# Editing a minibinder against a DinB-like protein

Our target was a DinB-like domain-containing protein from an unclassified Blastomonas.

Target sequence: MSRQFDTALALARYHLDTLEDAHCLWRPTERGPHVWHQEDGWRADWPEDESYAAGSPSIGWLCWHMLYWWSMALDHNFGDGALDRHGVIWPGSAEGFRAEFDRLTHAWQTVLADLQRRPDLAQEPVHWPVPGRNRADLAAWVNLELVKNAAEIGVLRFLYASEAEHDRITRAD

Starting binder sequence: HISEEELERMSQIFDLKLRMQDAIELFFDGDKEESRQLFMEVYREARKSGYYQLAGSVIAVYASIRYMDEQN

Predicted starting complex, target first:
Amino acid sequence: MSRQFDTALALARYHLDTLEDAHCLWRPTERGPHVWHQEDGWRADWPEDESYAAGSPSIGWLCWHMLYWWSMALDHNFGDGALDRHGVIWPGSAEGFRAEFDRLTHAWQTVLADLQRRPDLAQEPVHWPVPGRNRADLAAWVNLELVKNAAEIGVLRFLYASEAEHDRITRAD
Amino acid sequence: HISEEELERMSQIFDLKLRMQDAIELFFDGDKEESRQLFMEVYREARKSGYYQLAGSVIAVYASIRYMDEQN
Repeated sequence: MSRQFDTALALARYHLDTLEDAHCLWRPTERGPHVWHQEDGWRADWPEDESYAAGSPSIGWLCWHMLYWWSMALDHNFGDGALDRHGVIWPGSAEGFRAEFDRLTHAWQTVLADLQRRPDLAQEPVHWPVPGRNRADLAAWVNLELVKNAAEIGVLRFLYASEAEHDRITRAD
Repeated sequence: HISEEELERMSQIFDLKLRMQDAIELFFDGDKEESRQLFMEVYREARKSGYYQLAGSVIAVYASIRYMDEQN
């Protein structure tokens, strides 16, 4: 359980530790979930369509989505359960995102440490993301969500770098 | 209000993700052919069920863990 989380965390940090604002705000497609600066702060899109026509999420949206599901998992299973998606804010920068990511990592390590001390709690039900699943399954789900979002960000970072190189070469000509 | 259809969809996606996590564990435990087969099963089921973004993510996850393994 802890070893699998360490692996997931290492993969995530490989792509996140050098993340820049420009990565987050770059849109790989004209359509696709993104994060937007508005008068009263930042908002993230809530996608309604999973078809190929829906476009690709941006790195910024994937980062916000990590804050979203992790905060929801912590709040609804170990907190007061009042949080909804509108309470999870994109912090406006890659540095702000890393700070929130680290805070959630620490909170989650406390959850895992509690499960290690009390293995009998592993069978306790959770309320989110799917009611009736147990805490052991939630822990496995979190590891997968980290690896999945990190892999998606990694692909987009390679694509970003390729477009930057193409633009530099084209402009020089 | 979550419909019965939405709850079933959420549950199916959750189970596919748990199977993908099992495949990751098989990979790092050294059972790489069993891991590959399980990734392929998850991929096919996700596609058949219309979960195209998840199916694409399966490929990205598998490529990522292989890349990470080759760096070590």

Every structure and every change in binding you will meet here was predicted by computer, not measured.

## 1. K17E

K17E yielded a binder predicted to grip the target far less firmly than the starting design. Why? K17, on the binder's first helix, had rested against target W141, L144, E145 and K148, forming a salt bridge with E145. Glutamate found a salt bridge of its own, with K148, and a hydrogen bond to W141, but it put negative charge beside E145. That was apparently a poor trade, and the starting design stayed.

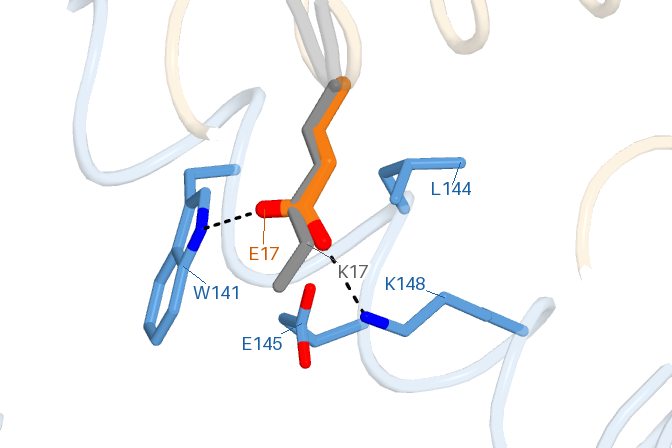
K17E, with the old side chain in gray, the new one in orange, and target W141, L144, E145 and K148 in blue. Dashes in these pictures mark polar contacts in a single prediction; the text counts only contacts that most of the models share.

## 2. Q21T and M68F

There was reason to expect that Q21T with M68F made binding weaker. On the binder's first helix, Q21 had hydrogen-bonded to the backbone of target L144; the shorter threonine bonded to that of A140 instead. On the third helix, F68 kept methionine's contact with target L11 and added A10 and Y14. Meanwhile, binder I65 reached target L11, and binder E25 left target Q4. We cannot divide the blame, and both edits were dropped.

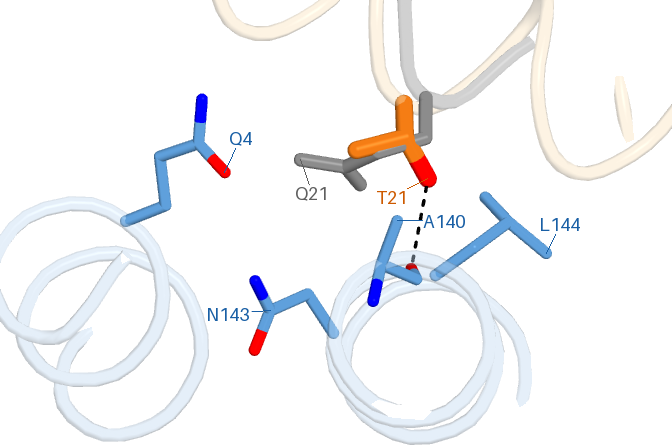
Q21T with target Q4, A140, N143 and L144.

## 3. S11E

In the presence of S11E, predicted binding appeared diminished. You might expect glutamate to suit a spot near an arginine. But S11, on the binder's first helix, had already hydrogen-bonded to target R133, and glutamate merely grazed V130 and R133. Losing those bonds without gaining a salt bridge probably explained the decline. Serine stayed.

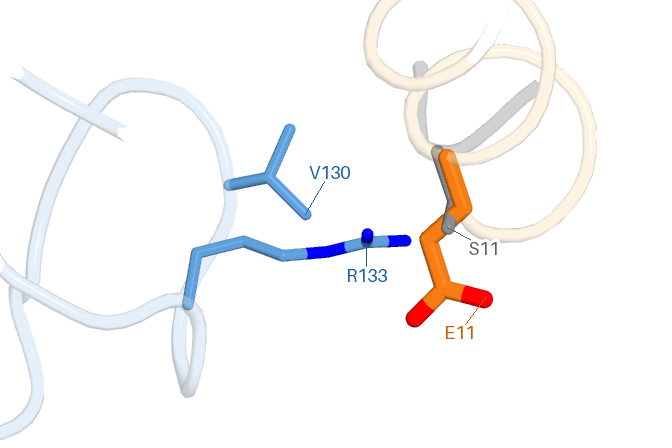
S11E beside target V130 and R133.

## 4. L18Y

L18Y gave a binder expected to hold the target much less firmly than the best design so far, and it was discarded. Leucine, on the binder's first helix, had nestled against target D137, A140 and W141. The variant could not be placed reliably on the target, so we can only suspect that the ring did not fit.

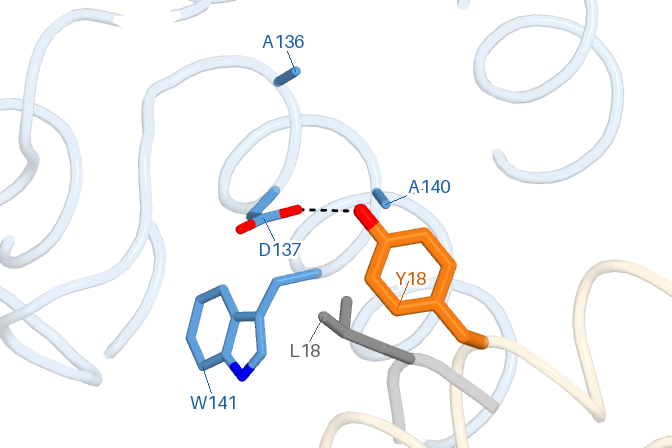
L18Y with target A136, D137, A140 and W141.

## 5. Q21R and Y51N

The predictions suggested that Q21R with Y51N weakened binding. Arginine touched target A140 and L144 and hydrogen-bonded to Q4, but gave up glutamine's bond to the L144 backbone. N51, in a binder loop, only brushed target E50, where tyrosine had made no lasting contact. Binder K17 also stopped leaning on target K148. Either edit could have been responsible, and neither was kept.

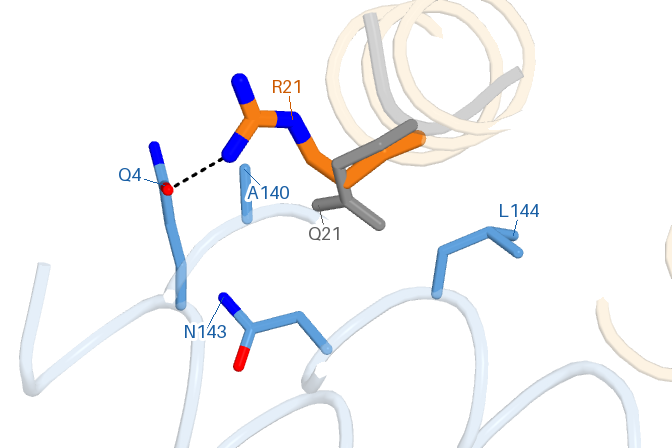
Q21R among target Q4, A140, N143 and L144.

## 6. L18F

With L18F, modelled binding appeared greatly diminished. Again, leucine's fit against target D137, A140 and W141 gave way to a complex too uncertain to interpret. Notice that phenylalanine lacks tyrosine's hydroxyl, so that group alone could not explain both losses. The shared ring was the likelier difficulty, and leucine remained.

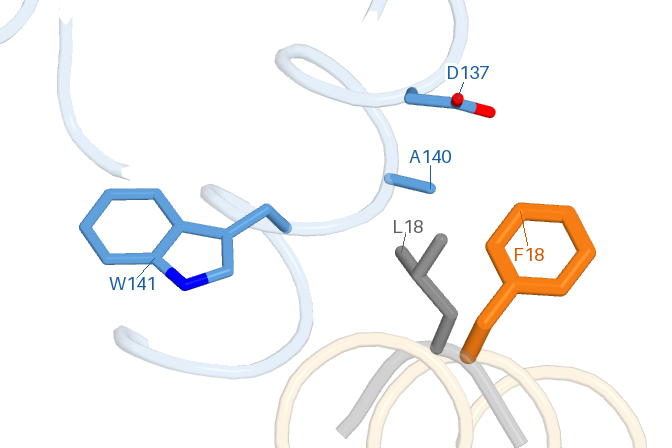
L18F with target D137, A140 and W141.

## 7. Q12H and E25M

Q12H with E25M yielded a binder predicted to grip less firmly than the best design so far. Both sat on the binder's first helix. Position 12 had no consistent partner before or after, and methionine lay against target Q4 as glutamate had. The contacts did not explain this loss, and the pair was set aside.

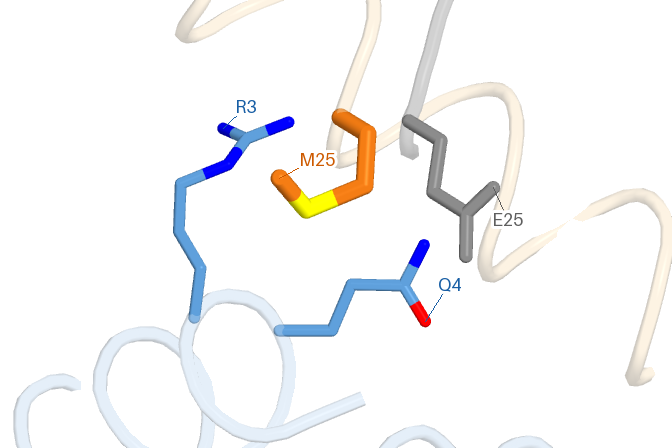
E25M near target R3 and Q4.

## 8. S11Y and Q53E

There was reason to expect that S11Y with Q53E made binding neither stronger nor weaker. Tyrosine exchanged serine's hydrogen bonds to target R133 for one to the P131 backbone, while lying along V130, P131 and R133. On the binder's third helix, E53 still touched target E50 and gained a salt bridge with K148, but its charge sat near the acidic E50 and E152. Binder S57 lost its hydrogen bond to target E152. Gains and losses may have cancelled, and neither edit went forward.

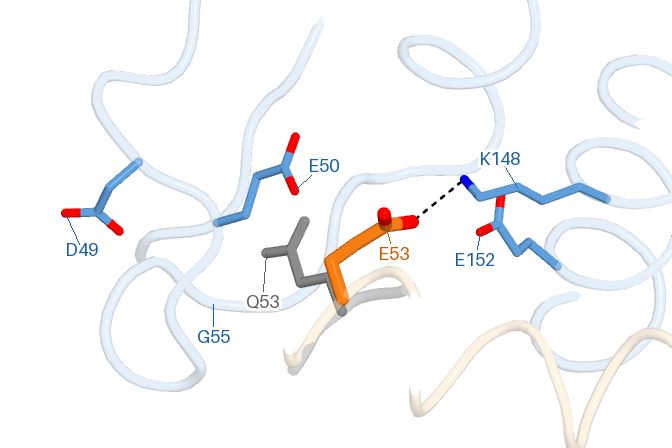
Q53E with target D49, E50, G55, K148 and E152.

## 9. K17E and S64K

In the presence of K17E and S64K, computed binding appeared diminished, and both were dropped. Binder E17 again paired with target K148 while facing the like charge of E145. On the binder's third helix, K64 kept serine's contact with target A151, reached L11 and hydrogen-bonded to H15. The loss was smaller than with K17E alone, so these new contacts may have offered some compensation.

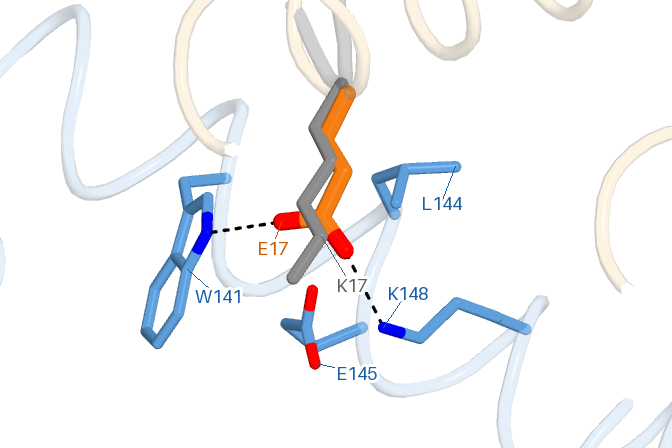
K17E among target W141, L144, E145 and K148.

## 10. R9N and L18T

R9N with L18T produced a binder expected to grip far less firmly than the best design so far. These first-helix edits removed an arginine that had formed a salt bridge with target E50, and swapped the leucine against target D137, A140 and W141 for something smaller and more polar. No trustworthy arrangement emerged, and we cannot separate the two effects. Neither edit survived.

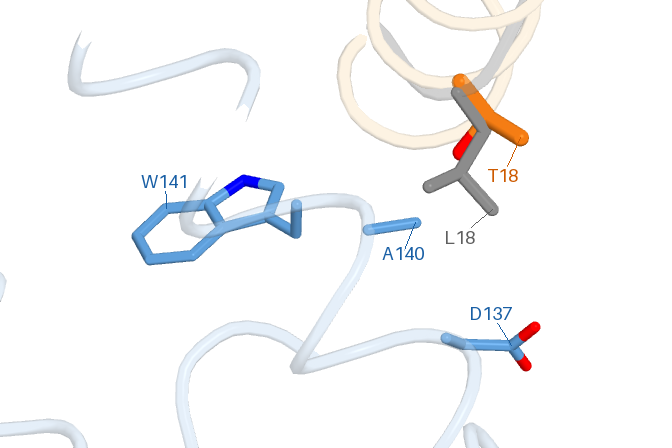
L18T beside target D137, A140 and W141.

## 11. V61T

We could expect V61T to leave binding about as strong as before. Valine, on the binder's third helix, had pressed against target V147 and K148. Threonine, similar in shape but polar, only skimmed those residues and A151, and binder K17 eased away from target K148. The looser fit seemed tolerable, but without a gain, valine stayed.

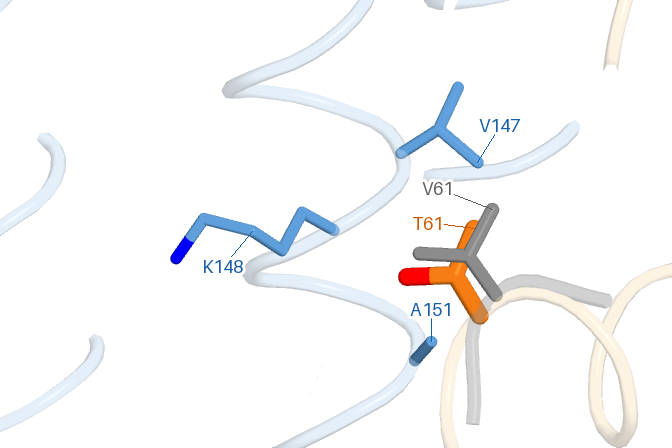
V61T with target V147, K148 and A151.

## 12. K17L

With K17L, predicted binding appeared sharply diminished. Of lysine's target partners, leucine kept only L144. Binder F14 also lost target P129, and binder L18 lost target D137 and A140; new contacts elsewhere did not compensate. So both a neutral and an acidic replacement had fared badly, suggesting that lysine's reach and its salt bridge with target E145 mattered. The starting design still stood.

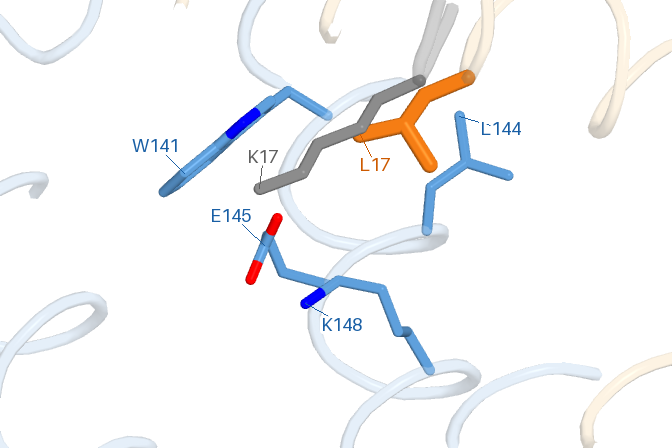
K17L with target W141, L144, E145 and K148.

## 13. S64D

S64D yielded a binder predicted to grip the target more firmly than the best design so far. Serine had simply rested against target A151. Aspartate kept that contact and added a hydrogen bond to target H15. A carboxylate is a good acceptor for a histidine's ring NH, which plausibly explained the gain. This became the best design so far, and the following variants carried S64D.

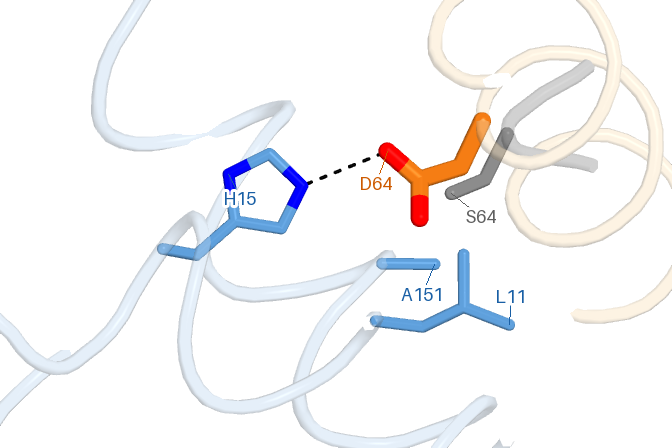
S64D with target L11, H15 and A151.

## 14. L18I

There was reason to expect that L18I made binding weaker. Isoleucine retained target A140 and W141 but lost D137. Consider how small that edit was: the same atoms, branching one carbon closer to the backbone. Together with the earlier replacements, it suggested that this site was sensitive to shape as well as greasiness. Leucine was retained.

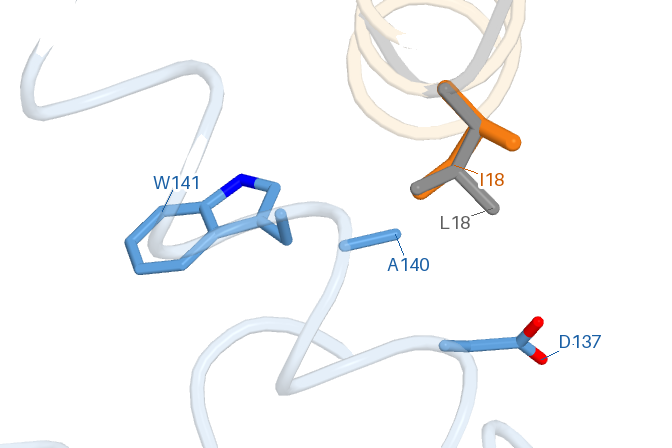
L18I beside target D137, A140 and W141.

## 15. E25M

In the presence of E25M, modelled binding appeared unaffected, and the edit was not kept. Methionine again took over glutamate's contact with target Q4. Binder S11 gained a backbone hydrogen bond with target R133, while binder Q21 lost its bond to target L144. This cast some suspicion on Q12H in variant 7, although that variant lacked S64D.

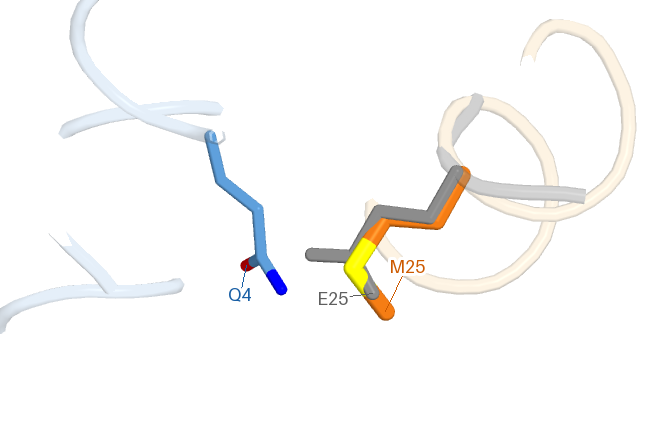
E25M next to target Q4.

## 16. E25K and I65V

E25K with I65V gave a binder expected to grip about as firmly as the best design so far. Despite the reversed charge, binder position 25 still lay against target Q4. On the binder's third helix, I65 had only brushed target L11 and V147, and valine brushed L11 alone. Nearby contacts shuffled, but neither position seemed demanding, and neither edit was adopted.

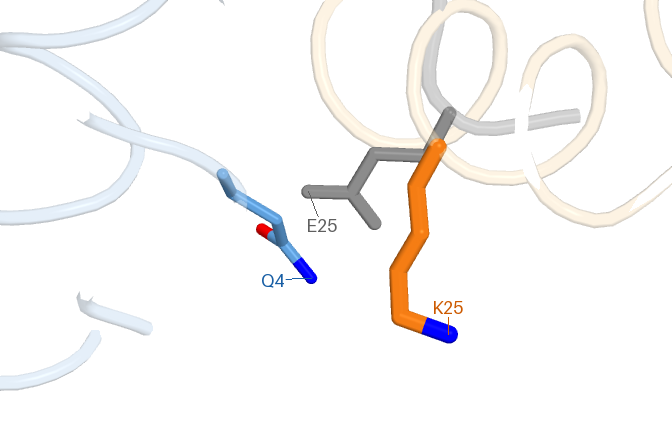
E25K next to target Q4.

## 17. R9Q and S11G

The predictions suggested that R9Q with S11G made binding neither stronger nor weaker. Glutamine gave up the salt bridge with target E50, which therefore looked dispensable. In the best design so far, binder S11 made only glancing contact with target V130 and R133, and glycine did likewise. Both edits were left behind.

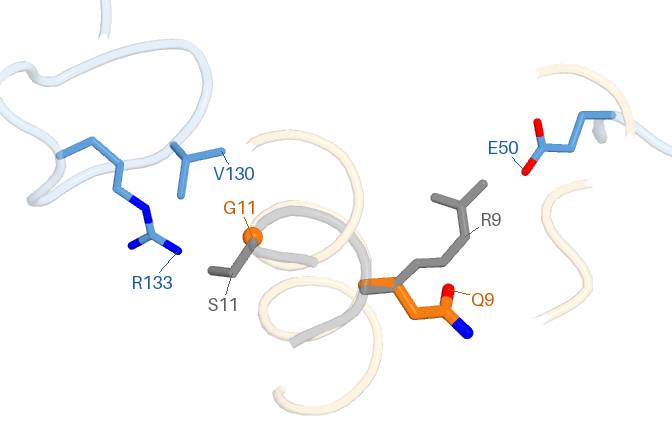
S11G and R9Q with target E50, V130 and R133.

## 18. Q21M and M68Y

In the presence of Q21M and M68Y, predicted binding appeared enhanced, and both were kept. Glutamine had touched target A140 and N143 and bonded to the L144 backbone; flexible, nonpolar methionine settled against Q4, N143 and L144. At binder position 68, which by now touched target L11 and Y14, tyrosine's broad ring added A10.

Binder I65 and Q71 also gained contact with target L11 and Y14, respectively. In exchange, binder R9 lost its salt bridge, binder Y52 left target Y52, and binder Y67 lost a hydrogen bond to target Y14. Better packing may have outweighed those losses, but neither edit can take the credit alone.

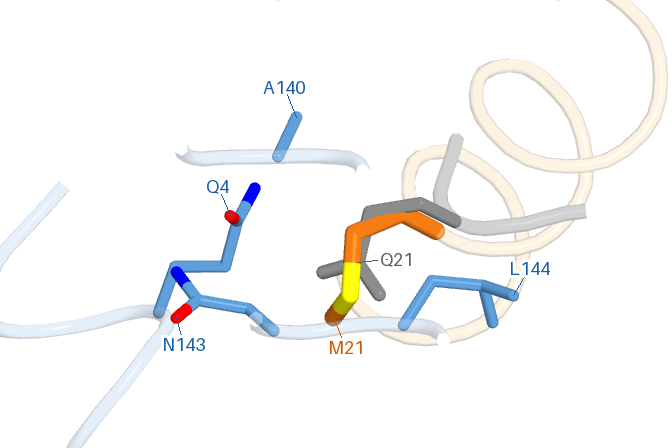
Q21M among target Q4, A140, N143 and L144.

## What this target wanted from a binder

The best design overall carried Q21M, S64D and M68Y. It was predicted to bind better than the start, with a confidently modelled interface.

Final sequence: HISEEELERMSQIFDLKLRMMDAIELFFDGDKEESRQLFMEVYREARKSGYYQLAGSVIAVYADIRYYDEQN

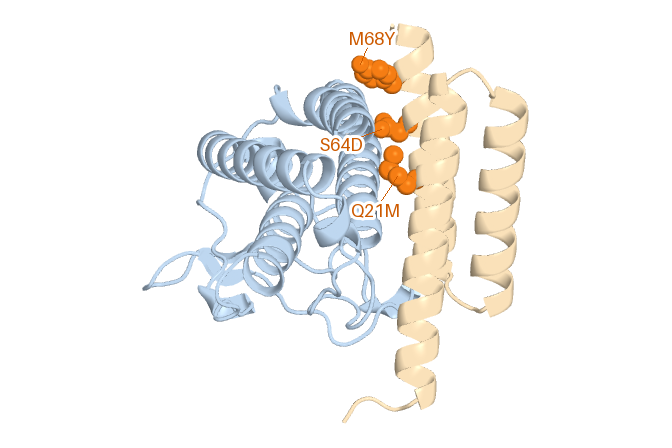
The whole final complex, with the target in pale blue, the binder in pale orange and the side chains that differ from the start as orange spheres.

So what should you take away? On the binder's first helix, the predictions favored lysine at 17, paired with target E145, and leucine at 18, fitted against target D137, A140 and W141. Beside them, binder F14 covered the patch around target P129, V130 and W141, and binder D15 paired with target R133, though neither was ever edited.

On the third helix, they favored aspartate at 64, hydrogen-bonded to target H15. They also favored tyrosine at 68, against target A10, L11 and Y14, together with methionine at 21, a pair that was only tested jointly. Binder positions 9, 25, 61 and 65 tolerated some substitutions.

And what should you avoid? The predictions argued against an acidic or nonpolar replacement for binder K17, against rings or early branching in place of L18, and against glutamate at 11. Nor did a new salt bridge guarantee a predicted gain: both glutamates that reached target K148 also landed beside the target's own acidic residues.